Researcher: How does a small helical binder grip a surface where bulky aromatic rings lie among charged side chains? That is the problem posed by this site on a DUF6504 domain-containing protein from a Chloroflexota bacterium.

The target sequence is: MSHFWPAALPIEVDGDETAAPARITWRCRSLRIARVLERWRIDEAWWQRRIWREYFVVYTEDGLILAVYRDLGTRRWWLQRIYD

The starting minibinder, 94 residues long, is: SIKIMLEQLIEQDNKLLALYDDWKNNGGSEIRFRLRHEDQIVLYAEFLEVAKGSGVDKKLLKEFEALAKEFAANPDSREAILKMIDITKKMLAQ

A model of the two together, with the target as the first chain:
């Protein structure tokens, strides 16, 4: 398997399953969400699987912008990108 | 199976092109486009891995790989997206 792109990192998210994330825990760091900047879903076929995700672009109280998503099939959360 | 993947890539490339145009012309999200562009790079890489074992025309596969690298290197290029659509359609026509 060729890796031209780093895989998204698993994260823990506090909040209601249907709500926007309130806090993201990544390794030993806890990041409080100050504002959700963008929110959207994708639902696409790829091979014999479903790419079914809800994306959130969030601004943290520490001044970071993060792109995270929840896999809607597994309900697990992933960190895709950190913007500084 | 390879045919199905190629059909799915064309659909995904067209969605990416629409996101690009939405960003550039209609006030759409740059971040949404860039995240989808990143995801598309992964899908091209997965296709290349599957296609290596499938008996696909090696010349076309090398051309696809070269264009995918150009695509990854030029995240702001509409032309790079169009080139991916073109090579994918060419492979599908085989």
């Amino acid at each position: 398997m060729s890796h031209f792109w780093p895989a998204a990192l698993p994260i823990e998210v506090d909040g209601d399953e249907t709500a926007a994330p309130a806090r993201i825990t990544w390794r030993c760091r806890s990041l409080r969400i100050a504002r959700v900047l963008e929110r959207w879903r994708i639902d696409e076929a790829w091979w014999q699987r479903r790419i079914w995700r809800e994306y959130f672009v969030v601004y943290t109280e520490d001044g970071l912008i993060l792109a995270v998503y929840r896999d809607l099939g597994t309900r697990r959360w992933w960190l895709q990108r950190i913007y500084d | 199976s390879i045919k199905i993947m190629l059909e799915q890539l064309i659909e995904q490339d067209n969605k990416l092109l629409a996101l690009y145009d939405d960003w550039k012309n209609n006030g759409g999200s740059e971040i949404r486009f860039r995240l989808r562009h990143e995801d598309q790079i992964v899908l091209y890489a997965e296709f290349l891995e599957v296609a290596k074992g499938s008996g696909v025309d090696k010349k076309l596969l090398k051309e696809f790989e070269a264009l995918a690298k150009e695509f990854a290197a030029n995240p702001d290029s509409r032309e790079a997206i169009l080139k991916m659509i073109d090579i994918t359609k060419k492979m599908l026509a085989q």

Modeller: The structures here are modelled, so every effect on binding is a prediction rather than a measurement. The binder's first helix lies against the target's Ala45, Trp46 and Trp47. Its second helix crosses the target's strands, meeting Trp40, Tyr55, Gln80 and several charged residues.

Researcher: Taking that design as the baseline, what does Leu9Phe do in the first helix?

Modeller: It is predicted to impair binding severely. Leu9 rests against the target's Trp46, and with phenylalanine the binder finds no reliable placement. A larger, rigid ring may not fit there.

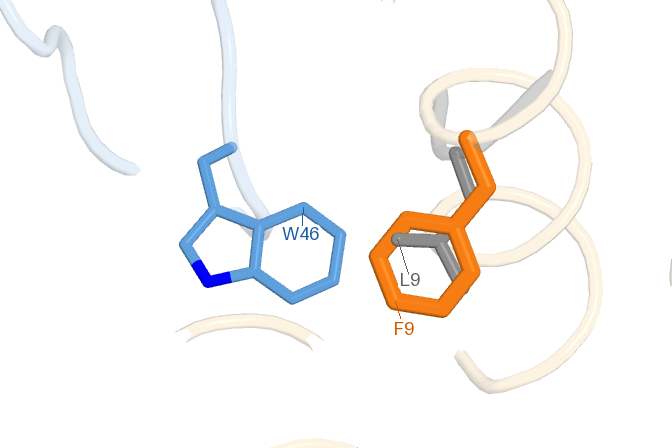
Leu9Phe overlaid on the earlier pose near Trp46, with the old side chain gray, the new one orange and target residues blue. Only one of the repeated predictions is pictured each time, with dashes for its possible hydrogen bonds; the text goes by what most predictions agree on, which may be fewer bonds.

Researcher: What about Gln12Met with Glu38Asn, one in each helix?

Modeller: The pair is predicted to be harmless, though no gain. Met12 keeps glutamine's contact with the target's Trp46 but loses its hydrogen bond to the Ala45 backbone. Asn38 gives up a salt bridge and only grazes the target's Arg81. Neither polar link seems essential, although opposing effects could cancel.

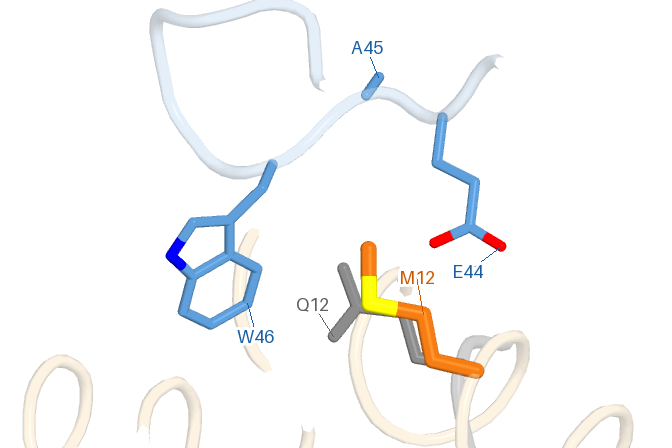
Gln12Met beside the target's Glu44, Ala45 and Trp46.

Researcher: And Asp39Ser, in the second helix?

Modeller: That is predicted to impair binding. Aspartate forms a salt bridge with the target's Arg53 and hydrogen bonds with Tyr55 and Gln80. Serine is probably too short to reach these partners, and the binder adopts another pose, with Ser39 against the target's His3 and Trp5.

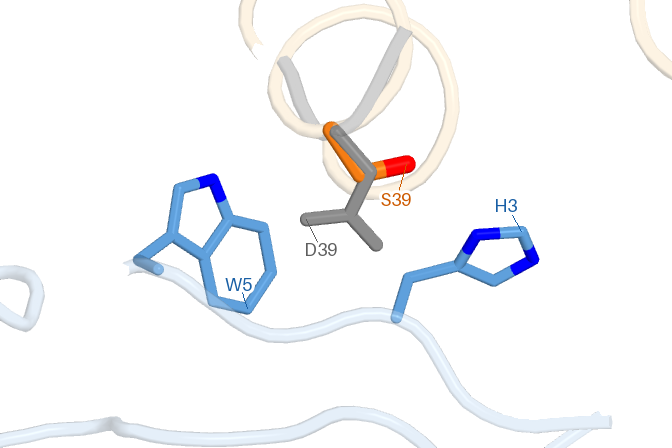
Asp39Ser near the target's His3 and Trp5, with the old binder overlaid on the new pose.

Researcher: How does Arg32Phe with Glu38Leu fare?

Modeller: This variant is predicted to be very harmful. In the baseline, Arg32 lies against the target's Trp40 and the binder's Glu38 pairs with Arg81. With both made hydrophobic, no dependable complex emerges, and the blame cannot be divided.

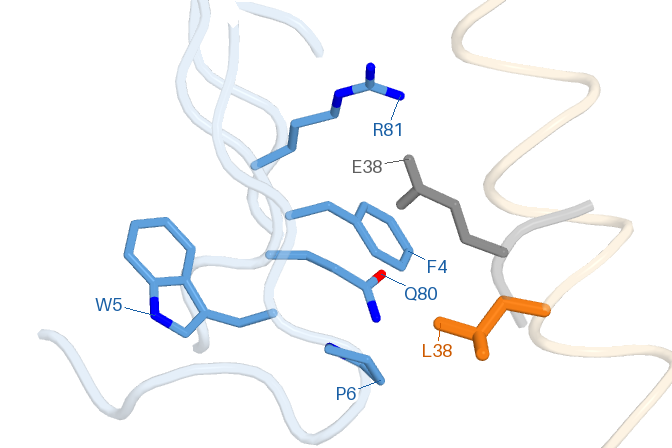
Glu38Leu with the target's Phe4, Trp5, Pro6, Gln80 and Arg81.

Researcher: What about Arg32Ile alone?

Modeller: It too is predicted to impair binding greatly, leaving the binder's position uncertain. Arginine can lay its long chain and flat, charged tip along a ring such as the target's Trp40, which short, branched isoleucine presumably cannot imitate.

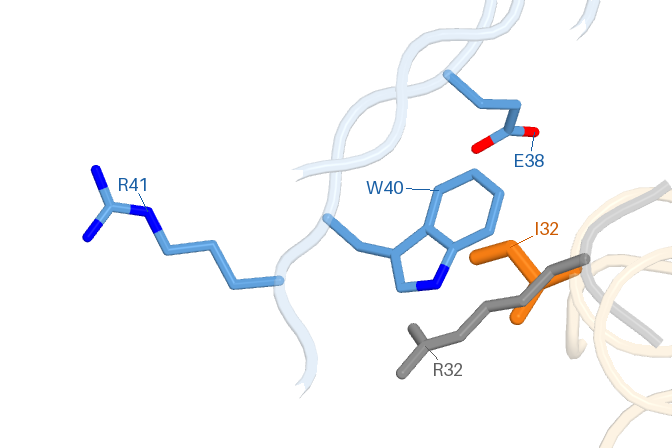
Arg32Ile near the target's Glu38, Trp40 and Arg41.

Researcher: What happens with Phe47His, further along that helix?

Modeller: The change is predicted to be very harmful. The binder's Phe47 touches the target's Trp46, and histidine yields no credible arrangement. Its smaller, more polar ring may weaken that contact or the binder's own packing.

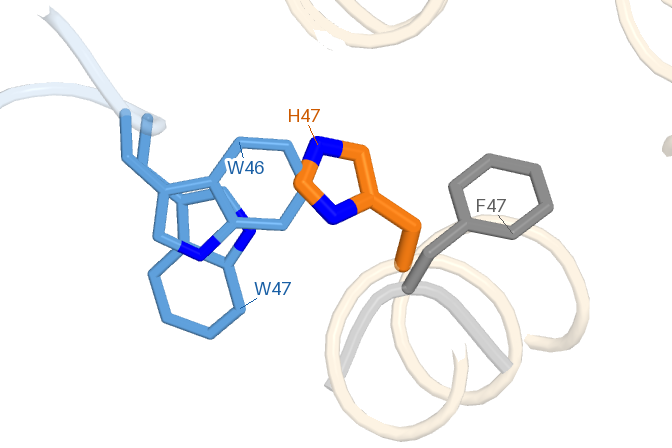
Phe47His overlaid on the earlier pose by the target's Trp46 and Trp47.

Researcher: Back in the first helix, what does Gln8Met do?

Modeller: It is predicted to impair binding sharply. Gln8 fits against the target's Ala45 and Trp46 and hydrogen bonds to the Trp47 backbone. Methionine has similar length but no amide to make that bond, which may be why no settled pose appears.

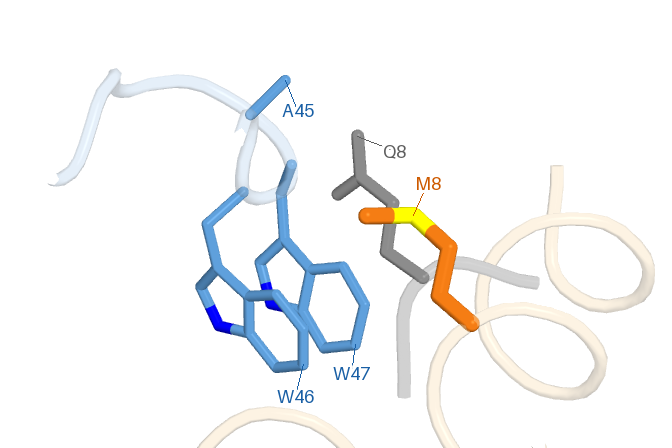
Gln8Met beside the target's Ala45, Trp46 and Trp47.

Researcher: And Gln8Asn?

Modeller: That mutation is also predicted to be very harmful, with no trustworthy pose. Asparagine keeps the amide but is a carbon shorter, so it probably falls short of the target's backbone.

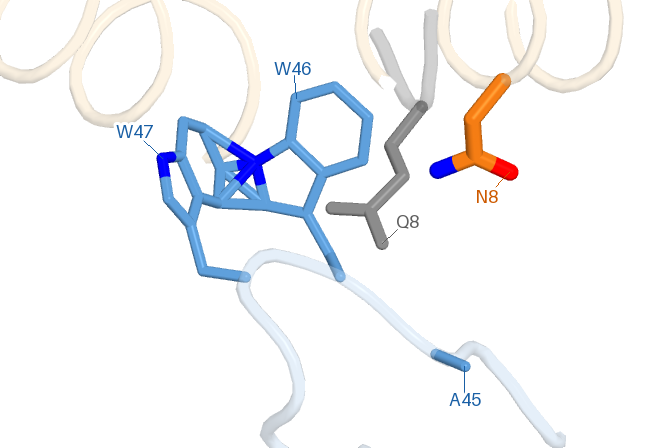
Gln8Asn with the target's Ala45, Trp46 and Trp47.

Researcher: What about Gln8Asp?

Modeller: Again, the variant is predicted to impair binding severely, and its placement is unresolved. Aspartate is short, charged and unable to donate a hydrogen bond. Together, these substitutions suggest that position 8 needs both glutamine's reach and its amide.

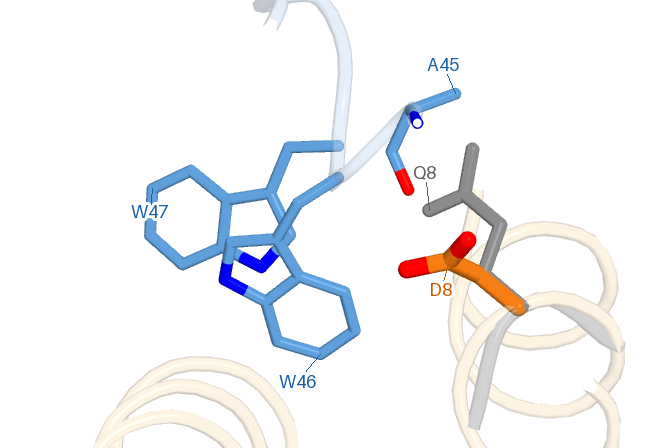
Gln8Asp overlaid on the earlier pose near the target's Ala45, Trp46 and Trp47.

Researcher: One turn along, how does Gln12Leu do?

Modeller: It is predicted to improve binding. Leucine gives up the contacts with the target's Ala45 backbone and Trp46 and leans on Glu44, while the binder's Leu35 gains contact with Tyr55. The binder may seat better overall, though the contacts do not show why methionine, in its paired variant, brought no gain. Gln12Leu joins the baseline.

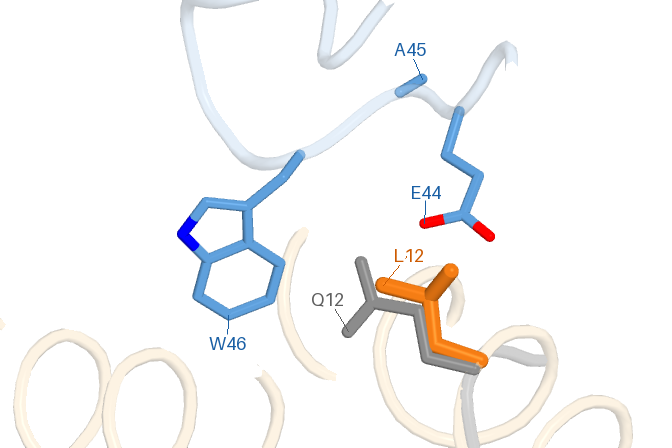
Gln12Leu beside the target's Glu44, Ala45 and Trp46.

Researcher: On that baseline, what about Arg32Tyr with Glu46Trp?

Modeller: Together they are predicted to be very harmful, and no convincing complex forms. Besides replacing the arginine on the target's Trp40, they remove the binder's Glu46, which hydrogen bonds to the target's Trp46 and forms a salt bridge with Arg49. Either loss could be responsible.

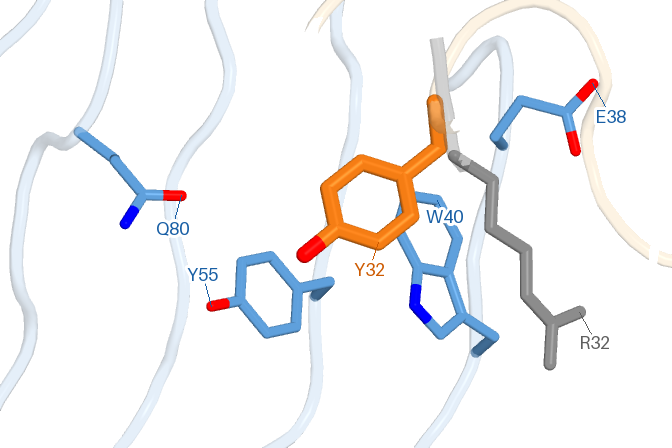
Arg32Tyr among the target's Glu38, Trp40, Tyr55 and Gln80.

Researcher: And Arg36Leu with Val42Leu?

Modeller: These are predicted to leave binding about the same. Leu36 trades a salt bridge with the target's Glu44 for nonpolar contact with Trp40 and Ile42, while Leu42 touches Trp5 as valine does. Gains and losses elsewhere may balance, and the baseline stands.

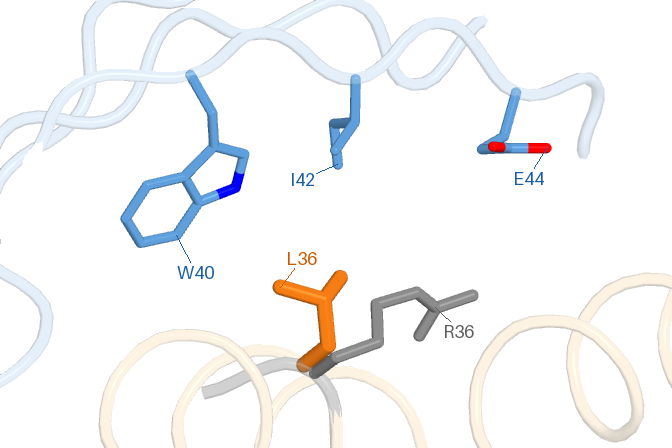
Arg36Leu near the target's Trp40, Ile42 and Glu44.

Researcher: What does Asp39Asn do?

Modeller: It is predicted to be helpful. Asparagine loses the links to the target's Arg53 and Tyr55, but keeps the Gln80 hydrogen bond and touches Phe4. The binder's Leu35 also gains contact with Phe4 and Arg81. Set beside serine, this suggests that reaching Gln80 matters more than carrying a charge. The mutation is carried forward.

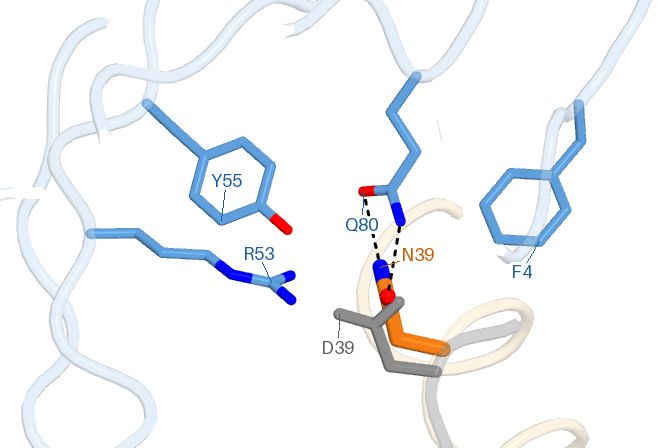
Asp39Asn with the target's Phe4, Arg53, Tyr55 and Gln80.

Researcher: How about Gln8Ala with Glu46Lys?

Modeller: That combination is predicted to impair binding greatly. Ala8 touches the target's Trp47 but cannot bond to its backbone. Lys46 reverses the charge facing the target's Arg49 and moves to Gln48, abandoning both Arg49 and Trp46. Either mutation could account for the damage.

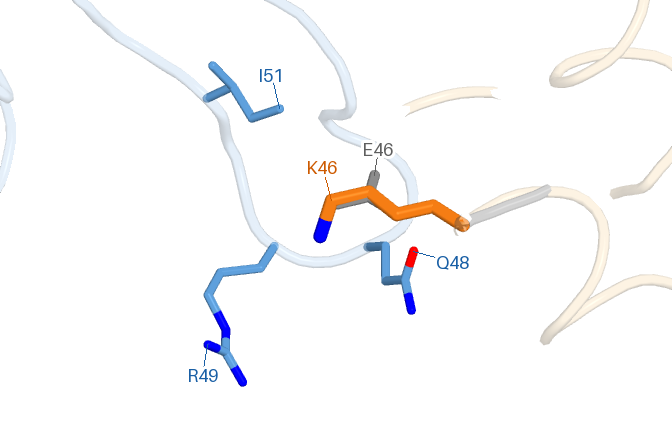
Glu46Lys near the target's Gln48, Arg49 and Ile51, with the old binder overlaid on the new pose.

Researcher: And Leu9Tyr with Glu46Tyr?

Modeller: They are predicted to be very harmful. Tyr9 moves from the target's Trp46 to Trp47, and Tyr46 exchanges glutamate's partners for a hydrogen bond to Gln48. The binder shifts, and its Gln8 loses the backbone bond. The new rings plausibly push it out of register.

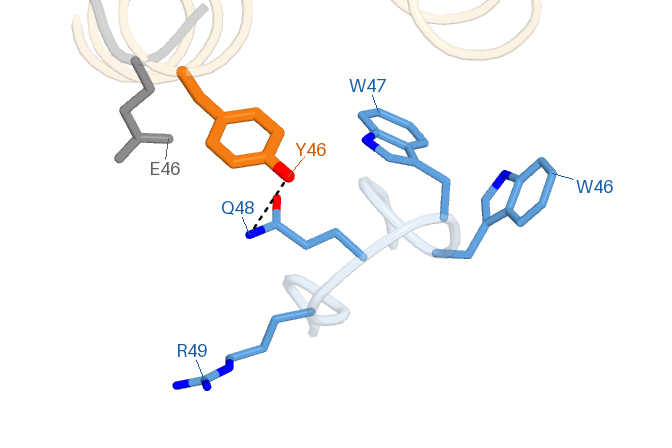
Glu46Tyr beside the target's Trp46, Trp47, Gln48 and Arg49.

Researcher: What about Leu43Tyr?

Modeller: It is predicted to be harmless. Tyrosine keeps leucine's contact with the target's Trp46 and also reaches Ile51. There seems to be room for a ring, but the added contact brings no clear benefit, so leucine stays.

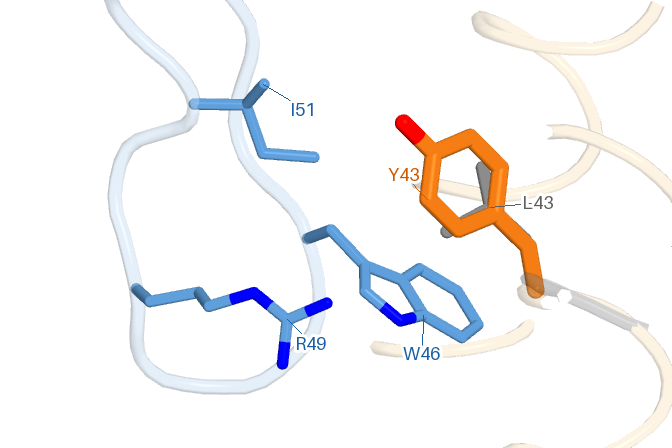
Leu43Tyr with the target's Trp46, Arg49 and Ile51.

Researcher: And Arg36Lys?

Modeller: This swap is predicted to be neutral. Lysine preserves the positive charge and the salt bridge to the target's Glu44, so the baseline is unchanged.

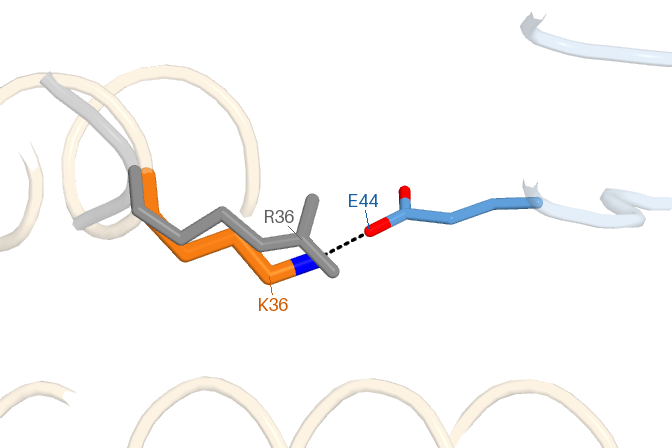
Arg36Lys opposite the target's Glu44.

Researcher: What happens with Arg36Met and Leu43Arg together?

Modeller: The pair is predicted to improve binding. Met36 leaves the target's Glu44 and settles against Trp40 and Tyr55. Arg43 takes over that salt bridge while keeping the contact with Trp46, although the binder's Asn39 no longer touches Phe4. The likely benefit is covering aromatic surface without leaving Glu44 unpaired, but neither mutation can be credited alone. Both are kept.

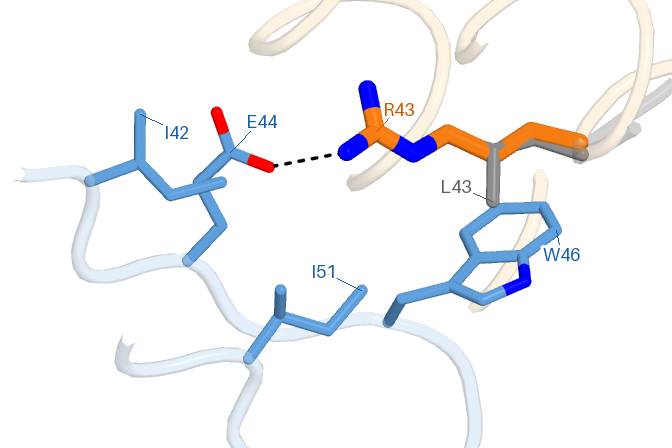
Leu43Arg among the target's Ile42, Glu44, Trp46 and Ile51.

Researcher: Which design is best overall?

Modeller: The one carrying Gln12Leu, Arg36Met, Asp39Asn and Leu43Arg. It is predicted to bind far better than the start, and its interface is modelled with confidence.

Its sequence is: SIKIMLEQLIELDNKLLALYDDWKNNGGSEIRFRLMHENQIVRYAEFLEVAKGSGVDKKLLKEFEALAKEFAANPDSREAILKMIDITKKMLAQ

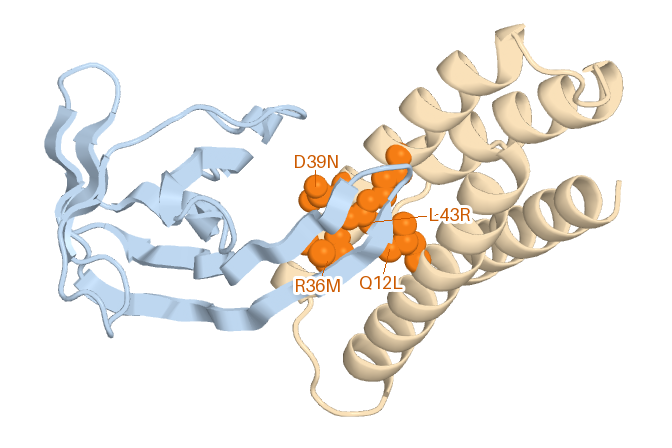
The final complex, with the target pale blue, the binder pale orange and the side chains that differ from the start as orange spheres.

Researcher: So what does this target want from a binder?

Modeller: Around the target's Trp46 and Trp47, the predictions favor glutamine at binder position 8 for the backbone hydrogen bond, with Met5 and Leu9 against the rings and leucine at 12 beside Glu44. They favor keeping Phe47, although it lacks a direct contact in the final model. Glutamate at 46 suits the target's Arg49, but it is only ever replaced alongside another residue, so its own importance is less certain.

Across the target's strands, they favor Arg32 along Trp40, nonpolar Leu35 and Met36 over Trp40 and Tyr55, a neutral amide at 39 facing Gln80, and Arg43, in company with Met36, to pair with Glu44. The changes to avoid are shortening position 8 or removing its amide, putting a ring at 9, serine at 39 or histidine at 47, and trading Arg32 for a hydrophobic side chain.